Tuning a minibinder against a fungal CENP-V/GFA domain

The target is a CENP-V/GFA domain-containing protein from the Dothideomycetes, a class of fungi, and the sequence used here may be just one domain of it. The binder is a helical miniprotein of 77 residues.

Target sequence: MSDTNTKPAEDKMPAAPDSAAPSKKYDASCHCGAFKYTIEASPPLDDPAAEIAICNCSICVRNGYMHIYPPNDRVVFTKGDISEFKSYLFGSDRVAHYFCGTCGSSCMARSVVPGFFEGMTCVNVRMLEGVDFKALNIKEMDGKNYNP

Starting binder: GSNYPLTKEDKKQVKRVMKLLEGWIEFLGAEALVEYEVEQVIREAKEQGLDLTDRQIAVLALERVLKIFFHEFHGAQ

Co-folded model of the target and the binder:
Amino acid sequence: MSDTNTKPAEDKMPAAPDSAAPSKKYDASCHCGAFKYTIEASPPLDDPAAEIAICNCSICVRNGYMHIYPPNDRVVFTKGDISEFKSYLFGSDRVAHYFCGTCGSSCMARSVVPGFFEGMTCVNVRMLEGVDFKALNIKEMDGKNYNP
Amino acid sequence: GSNYPLTKEDKKQVKRVMKLLEGWIEFLGAEALVEYEVEQVIREAKEQGLDLTDRQIAVLALERVLKIFFHEFHGAQ
């Protein structure tokens, strides 16, 4: 057995997301339409390489989250803005879970701490139009048992 | 976290590792956290007598950062 199999780390680093990779824009809204926005997803959600996260932790199960993580500049509001959402914070209070105060739709989450994962938005793809949810490539996450 | 002291050579290594992680740093928007975890990996390696390469340190630090991301956005119960 080689020593590389006993080391604490691989020396092969996964590639960072590529801003030049193919993408597709999706219209999104909360149920009542008070918030409307577009999401540019890369890869497009019907690409077999697009991984959509479903987590078994309590907040994700209760809110039915199906997540992607676009950079903030790929989340563009056409009605409302992020400051108009109701927000829910828990645990460390570092991440706000945004929902529509009128219809209750769980739309997105962002860090509220400058410089702490501030470059991206956790987007619930259930709000997106034109998505075949049964055809998505689901990556199941075990958040229930995660303790860093 | 470890408080094991970093030498000047170690701080140069931090900078090299941060360069390897620059694409992830830009994407995540978490430079200070990435730097902290890089430093912690280096400190822990020194405490344990491990001789890790720049790439190995980068992989370990990235894994820690992504686990923190997951925990913060998804919550455990």

The site includes the target's N-terminal stretch around Pro8 to Pro17, a loop carrying Phe116, Phe117 and Met120, and a neighboring surface formed by residues such as Cys55, Tyr69, Arg94 and Val95. The binder meets it mainly with its first and third helices.

All structures here are computed, so every effect on binding is a prediction and not a measurement. A script chooses the mutations, and each candidate is made from and compared with the reference, the best design so far.

What does F27Y do in the binder's first helix? It is predicted to improve binding. Phe27 rests against the target's Pro17 and Met120. Tyrosine keeps both, adds Pro71 and forms a hydrogen bond with the backbone of target Tyr69. The likely benefit is a new polar anchor gained without giving up the ring. This candidate becomes the reference.

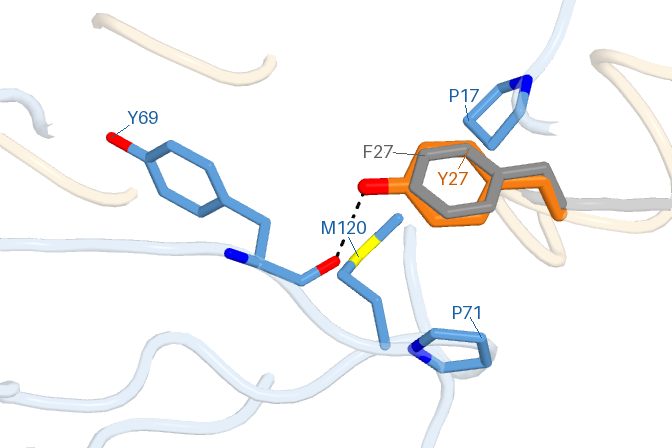
F27Y beside target Pro17, Tyr69, Pro71 and Met120, with the old side chain in gray, the new one in orange and target residues in blue. Each close-up shows one of several predicted models, with close polar atoms joined by dashes; the discussion ignores those that don't recur across predictions.

Does R55K, in the third helix, make a difference? It is predicted to be harmless but no help. Arg55 only grazes the target's Asp11, and lysine brushes Glu10 and Asp11 just as lightly. One long, positive side chain stands in for another, and the reference stays.

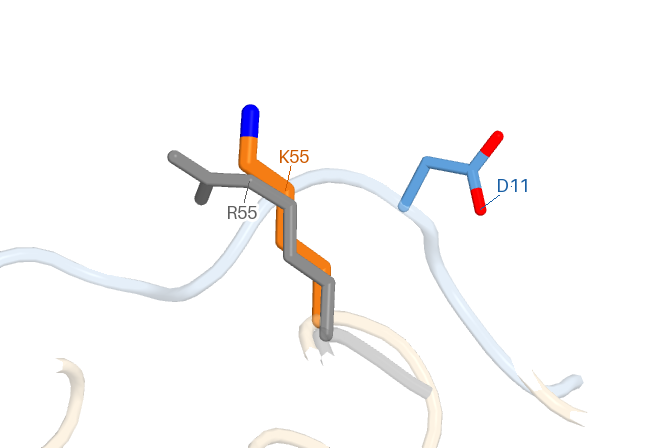
R55K with target Asp11.

What about Q77E, at the binder's C-terminus? Predicted binding stays about level. Gln77 hardly reaches the target's Ser58, whereas glutamate hydrogen bonds to both its side chain and its backbone. These bonds bring no clear reward, perhaps because a chain end is mobile and water competes for the same groups. The mutation is not kept.

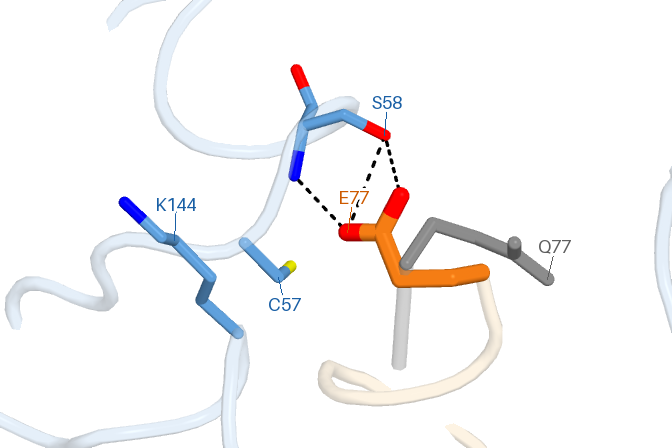
Q77E with target Cys57, Ser58 and Lys144.

How does Q56E fare in the third helix? It is expected neither to help nor to hurt. Gln56 lies against the target's Ala9 and hydrogen bonds to its backbone. Glutamate instead forms a salt bridge with Lys7 and touches Pro8 and Glu10. The target's N-terminal stretch seems to trade one arrangement for another of similar worth, so glutamine stays.

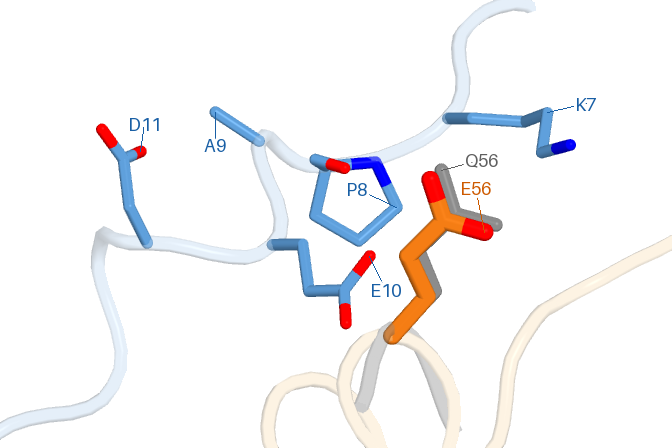
Q56E with the target stretch from Lys7 to Asp11.

And L60Q, a turn further along the helix? This too is predicted to be harmless. Leu60 touches the target's Ala9, while the more polar glutamine finds no lasting partner. That small hydrophobic contact appears dispensable, though removing it gains nothing and the reference holds.

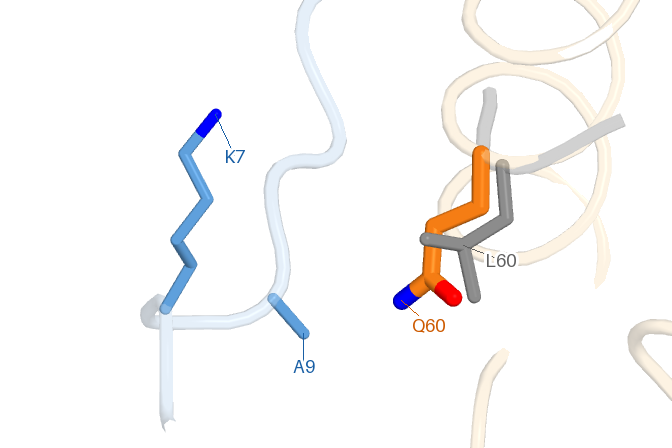
L60Q with target Lys7 and Ala9.

What happens with W24Y in the first helix? The candidate is expected to be a weaker binder. Trp24 lies along the target's Ala15, Ala16 and Pro17 and hydrogen bonds to the backbone of Pro14. Tyrosine meets the same stretch, but its bond goes to the backbone of Ala15. Tryptophan's broader ring and the position of its NH probably suit this surface better, and it is retained.

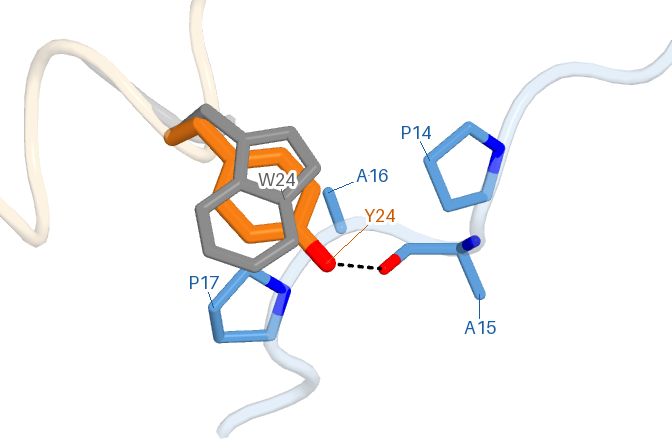
W24Y with target Pro14, Ala15, Ala16 and Pro17.

Does L52I matter, in the loop before the third helix? No real change in binding is predicted. Leu52 touches the target's Pro8, and isoleucine, which branches closer to the backbone, loses steady hold of it. This contact seems to contribute little. The reference is unchanged.

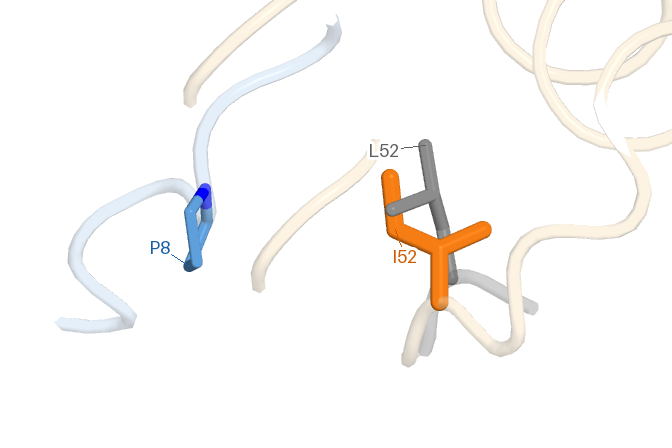
L52I with target Pro8.

What does reversing a charge with R55E do? The mutation is predicted to be harmless. Where arginine skims the target's Asp11, glutamate sits against it, bringing two negative charges close together. That would ordinarily be unfavorable, but arginine, lysine and glutamate all fare alike here, which suggests that water screens the pair or the target's loop gives way. Arg55 stays.

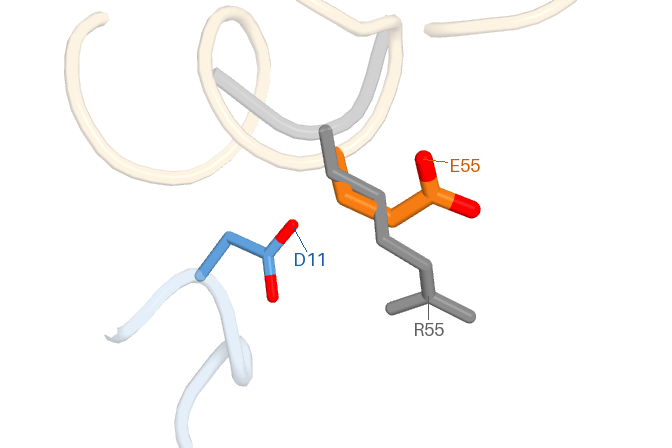
R55E with target Asp11.

How about Q48R in the second helix? Binding is expected to stay much the same. Gln48 has no stable contact with the target, and the longer arginine only brushes Met1 and Ser2. A glancing encounter with the tip of the target's chain probably offers little, and the mutation is left behind.

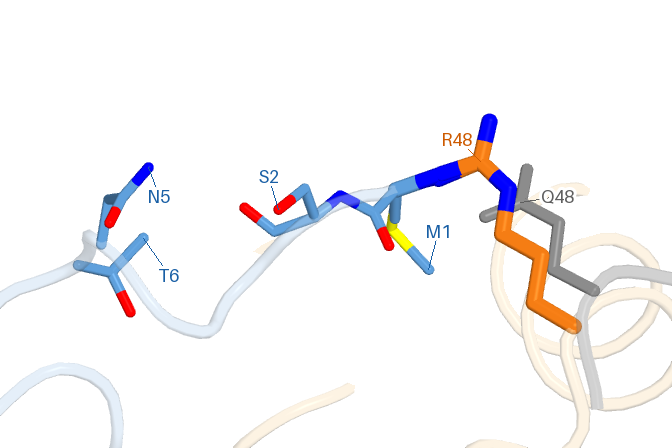
Q48R with target Met1, Ser2, Asn5 and Thr6.

What comes of K67I in the third helix? Its predicted effect is neutral. Lys67 leans on the target's Tyr146 and hydrogen bonds to it through the binder's backbone. Isoleucine keeps the side-chain contact but loses the bond. Neither that bond nor the positive charge looks essential, and the reference stays as it is.

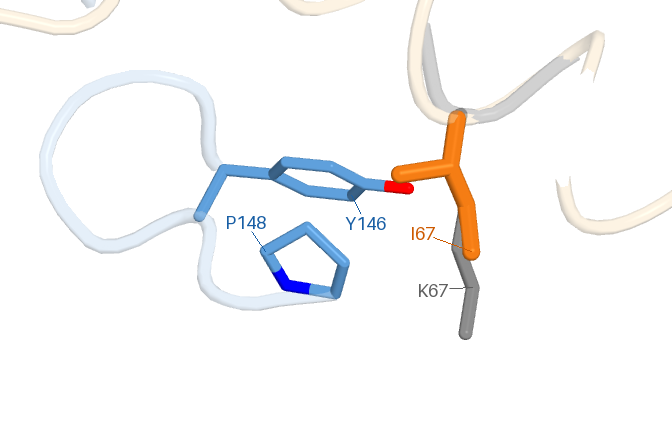
K67I with target Tyr146 and Pro148.

What does L28Y do at the end of the first helix? It is predicted to impair binding severely. Leu28 nestles against the target's Phe117 and Met120 while its backbone bonds to those of Glu118 and Gly119. Tyrosine keeps the backbone bonds and Met120, but leaves Phe117 and hydrogen bonds to the backbone of target Tyr69.

Binder Tyr27 loses its own bond to that backbone along with its Met120 contact, and binder Trp24 loses Pro17. The larger ring appears to crowd out its neighbors, so leucine is kept.

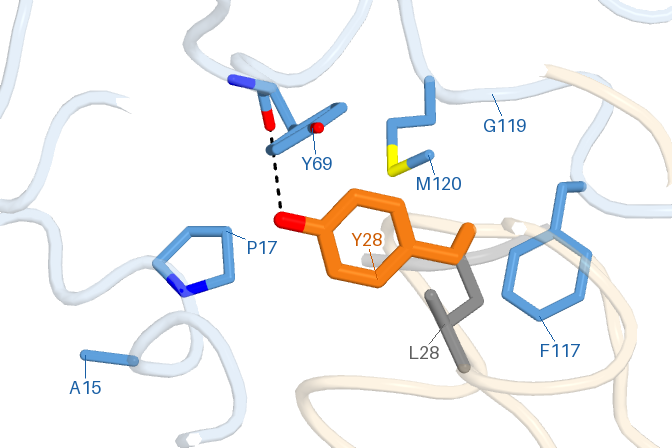
L28Y with target Ala15, Pro17, Tyr69, Phe117, Gly119 and Met120.

How does F69M play out in the third helix? It is expected to help. Phenylalanine and methionine both sit against the target's Tyr69, Phe117 and Met120, so the difference shows up nearby. Binder Phe70 leaves target Tyr69 and picks up Cys55 and Gly143, while binder Ile68 loses Phe116 and binder Phe73 loses Ser111.

A slimmer, flexible side chain may let the helix settle more comfortably into this hydrophobic patch, although the contacts alone do not establish that. The candidate, carrying F27Y+F69M, becomes the reference.

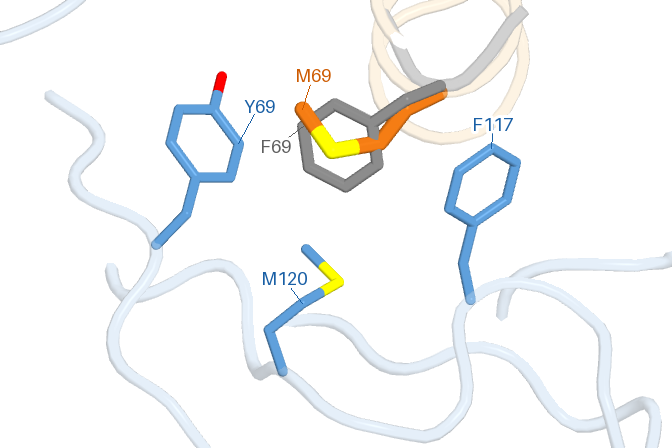
F69M with target Tyr69, Phe117 and Met120.

What if the same position takes M69Y? The result is expected to be a much weaker binder. Tyrosine touches the same target residues, Tyr69, Phe117 and Met120, while binder Phe73 loses its contact with Phe117. Since phenylalanine is workable here, the ring is unlikely to be the whole problem. The hydroxyl probably adds bulk and polarity where it finds no hydrogen bond partner on the target. Met69 stays.

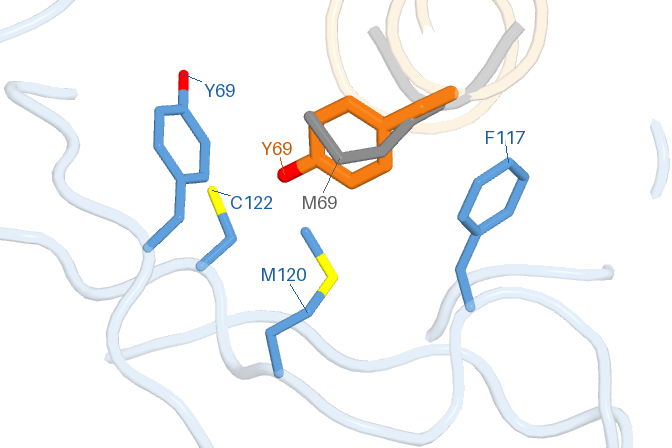
M69Y with target Tyr69, Phe117, Met120 and Cys122.

What is the effect of Y27R in the first helix? It is predicted to be very harmful. Like tyrosine, arginine reaches the target's Pro17 and Pro71 and bonds to the backbone of Tyr69, but it exchanges Met120 for Pro70. The hydrogen bond is evidently not enough. Phenylalanine and tyrosine both offer an uncharged ring that meets Met120, whereas arginine puts a charge among largely nonpolar neighbors. The reference keeps Tyr27.

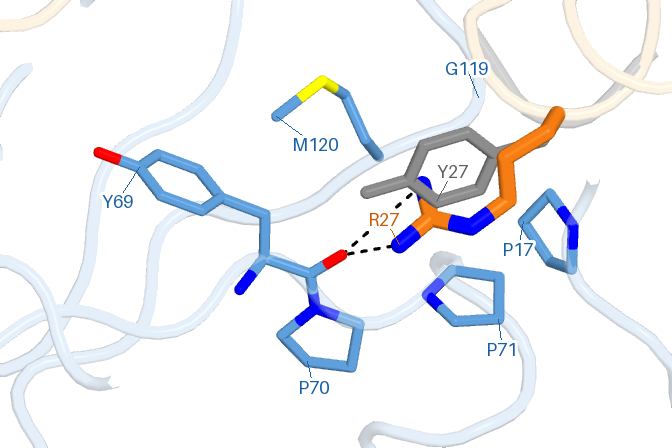
Y27R with target Pro17, Tyr69, Pro70, Pro71, Gly119 and Met120.

Does V59A change things in the third helix? Little difference in binding is predicted. Val59 touches the target's Glu10, Asp11 and Met13, and the smaller alanine retains only Met13. Binder Arg55 and Gln56 also lose their hydrogen bonds to the backbone of this stretch. That so much can go at no clear cost suggests a minor role for these contacts. Valine remains.

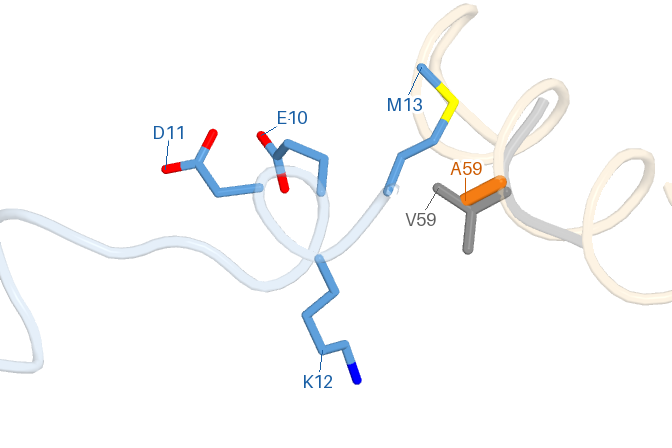
V59A with target Glu10, Asp11, Lys12 and Met13.

What about E72W, near the end of the third helix? This mutation is expected to hurt. Glu72 forms a salt bridge with the target's Arg94, hydrogen bonds to Ser92 and touches Phe116. Tryptophan spreads across Arg94, Val113, Phe116 and Phe117 and bonds to Ser111, but gives up the salt bridge and the Ser92 bond.

Binder Leu28 and Gly29 also lose several backbone bonds to the target's Phe117 to Gly119 segment, though Leu28 forms a new one to Phe117. The lost charge pairing and the disturbed loop plausibly outweigh the added surface, and glutamate is kept.

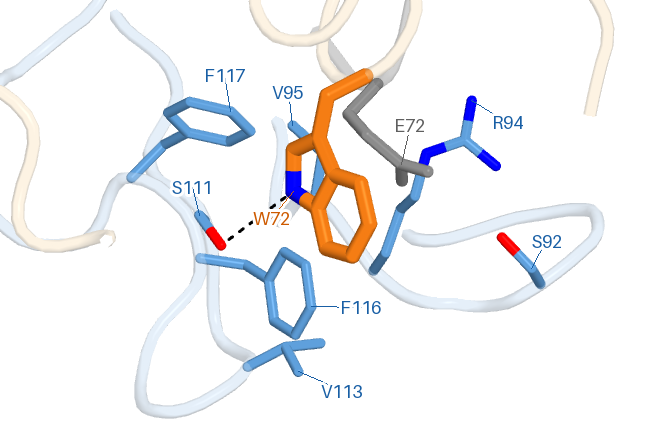
E72W with target Ser92, Arg94, Val95, Ser111, Val113, Phe116 and Phe117.

How does K67W compare in the third helix? It is predicted to leave binding about where it is. In the current reference, Lys67 makes only faint contact with the target's Tyr146, and tryptophan rests on it more fully. With lysine, isoleucine and tryptophan all comparable, this position seems indifferent to side-chain chemistry. The mutation is not adopted.

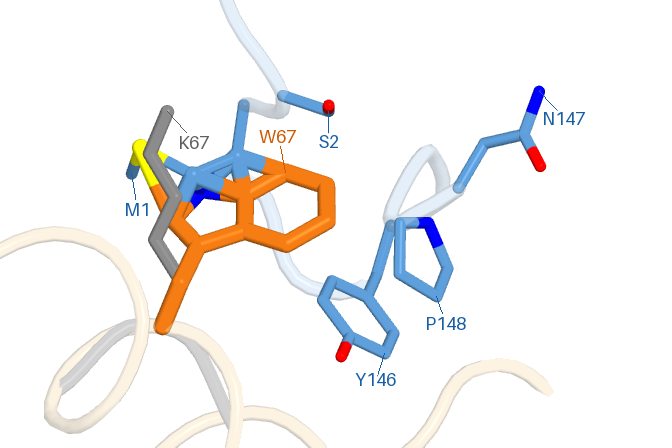
K67W with target Met1, Ser2, Tyr146, Asn147 and Pro148.

What does G75S do, just past the third helix? It is predicted to impair binding. Glycine and serine alike only graze the target's Cys57, Phe90 and Gly143, so the direct contacts do not explain the result. Nearby, binder His74 gains contacts while binder Phe73 loses target Phe117. Glycine may allow a backbone turn that serine adopts less easily, and it stays in the reference.

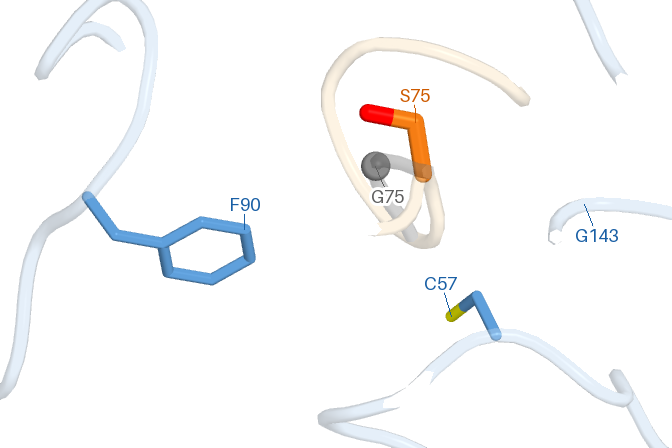
G75S with target Cys57, Phe90 and Gly143.

The best design overall is F27Y+F69M. It is expected to be a far stronger binder than the starting design, and its interface is modeled with confidence.

Final binder: GSNYPLTKEDKKQVKRVMKLLEGWIEYLGAEALVEYEVEQVIREAKEQGLDLTDRQIAVLALERVLKIMFHEFHGAQ

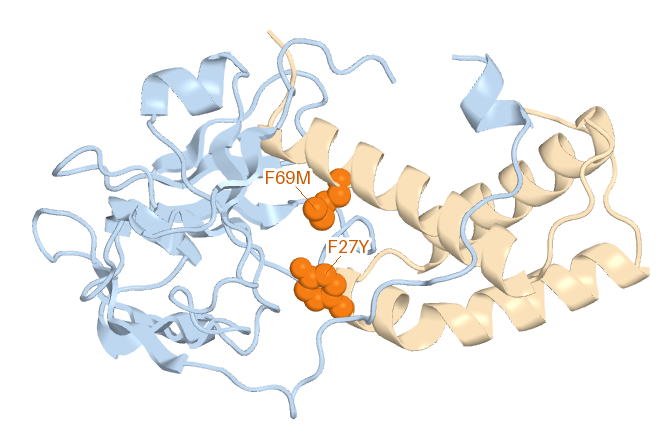
The final complex, with the target in pale blue, the binder in pale orange and the side chains that differ from the start as orange spheres.

For this target, the predictions favor a closely fitted hydrophobic center with well-placed polar anchors. On the binder's first helix, that means tryptophan at 24 along the target's Pro14 to Pro17, tyrosine at 27 combining a ring with a bond to the target's backbone, and leucine at 28 against target Phe117. On the third helix, they favor flexible, nonpolar methionine at 69 and glutamate at 72 opposite target Arg94, with glycine just beyond at 75. Binder Phe70, Phe73 and His74 also make substantial modeled contacts, but no candidate tests alternatives to them.

The predictions argue against tyrosine at binder positions 24, 28 and 69, arginine at 27, tryptophan at 72 and serine at 75. Positions 48, 52, 55, 56, 59, 60, 67 and 77 tolerate the mutations tried, and new contacts there bring no clear predicted gain. An extra hydrogen bond or a larger side chain looks worthwhile only when it preserves the fit around the target's Pro17, Tyr69, Phe117 and Met120.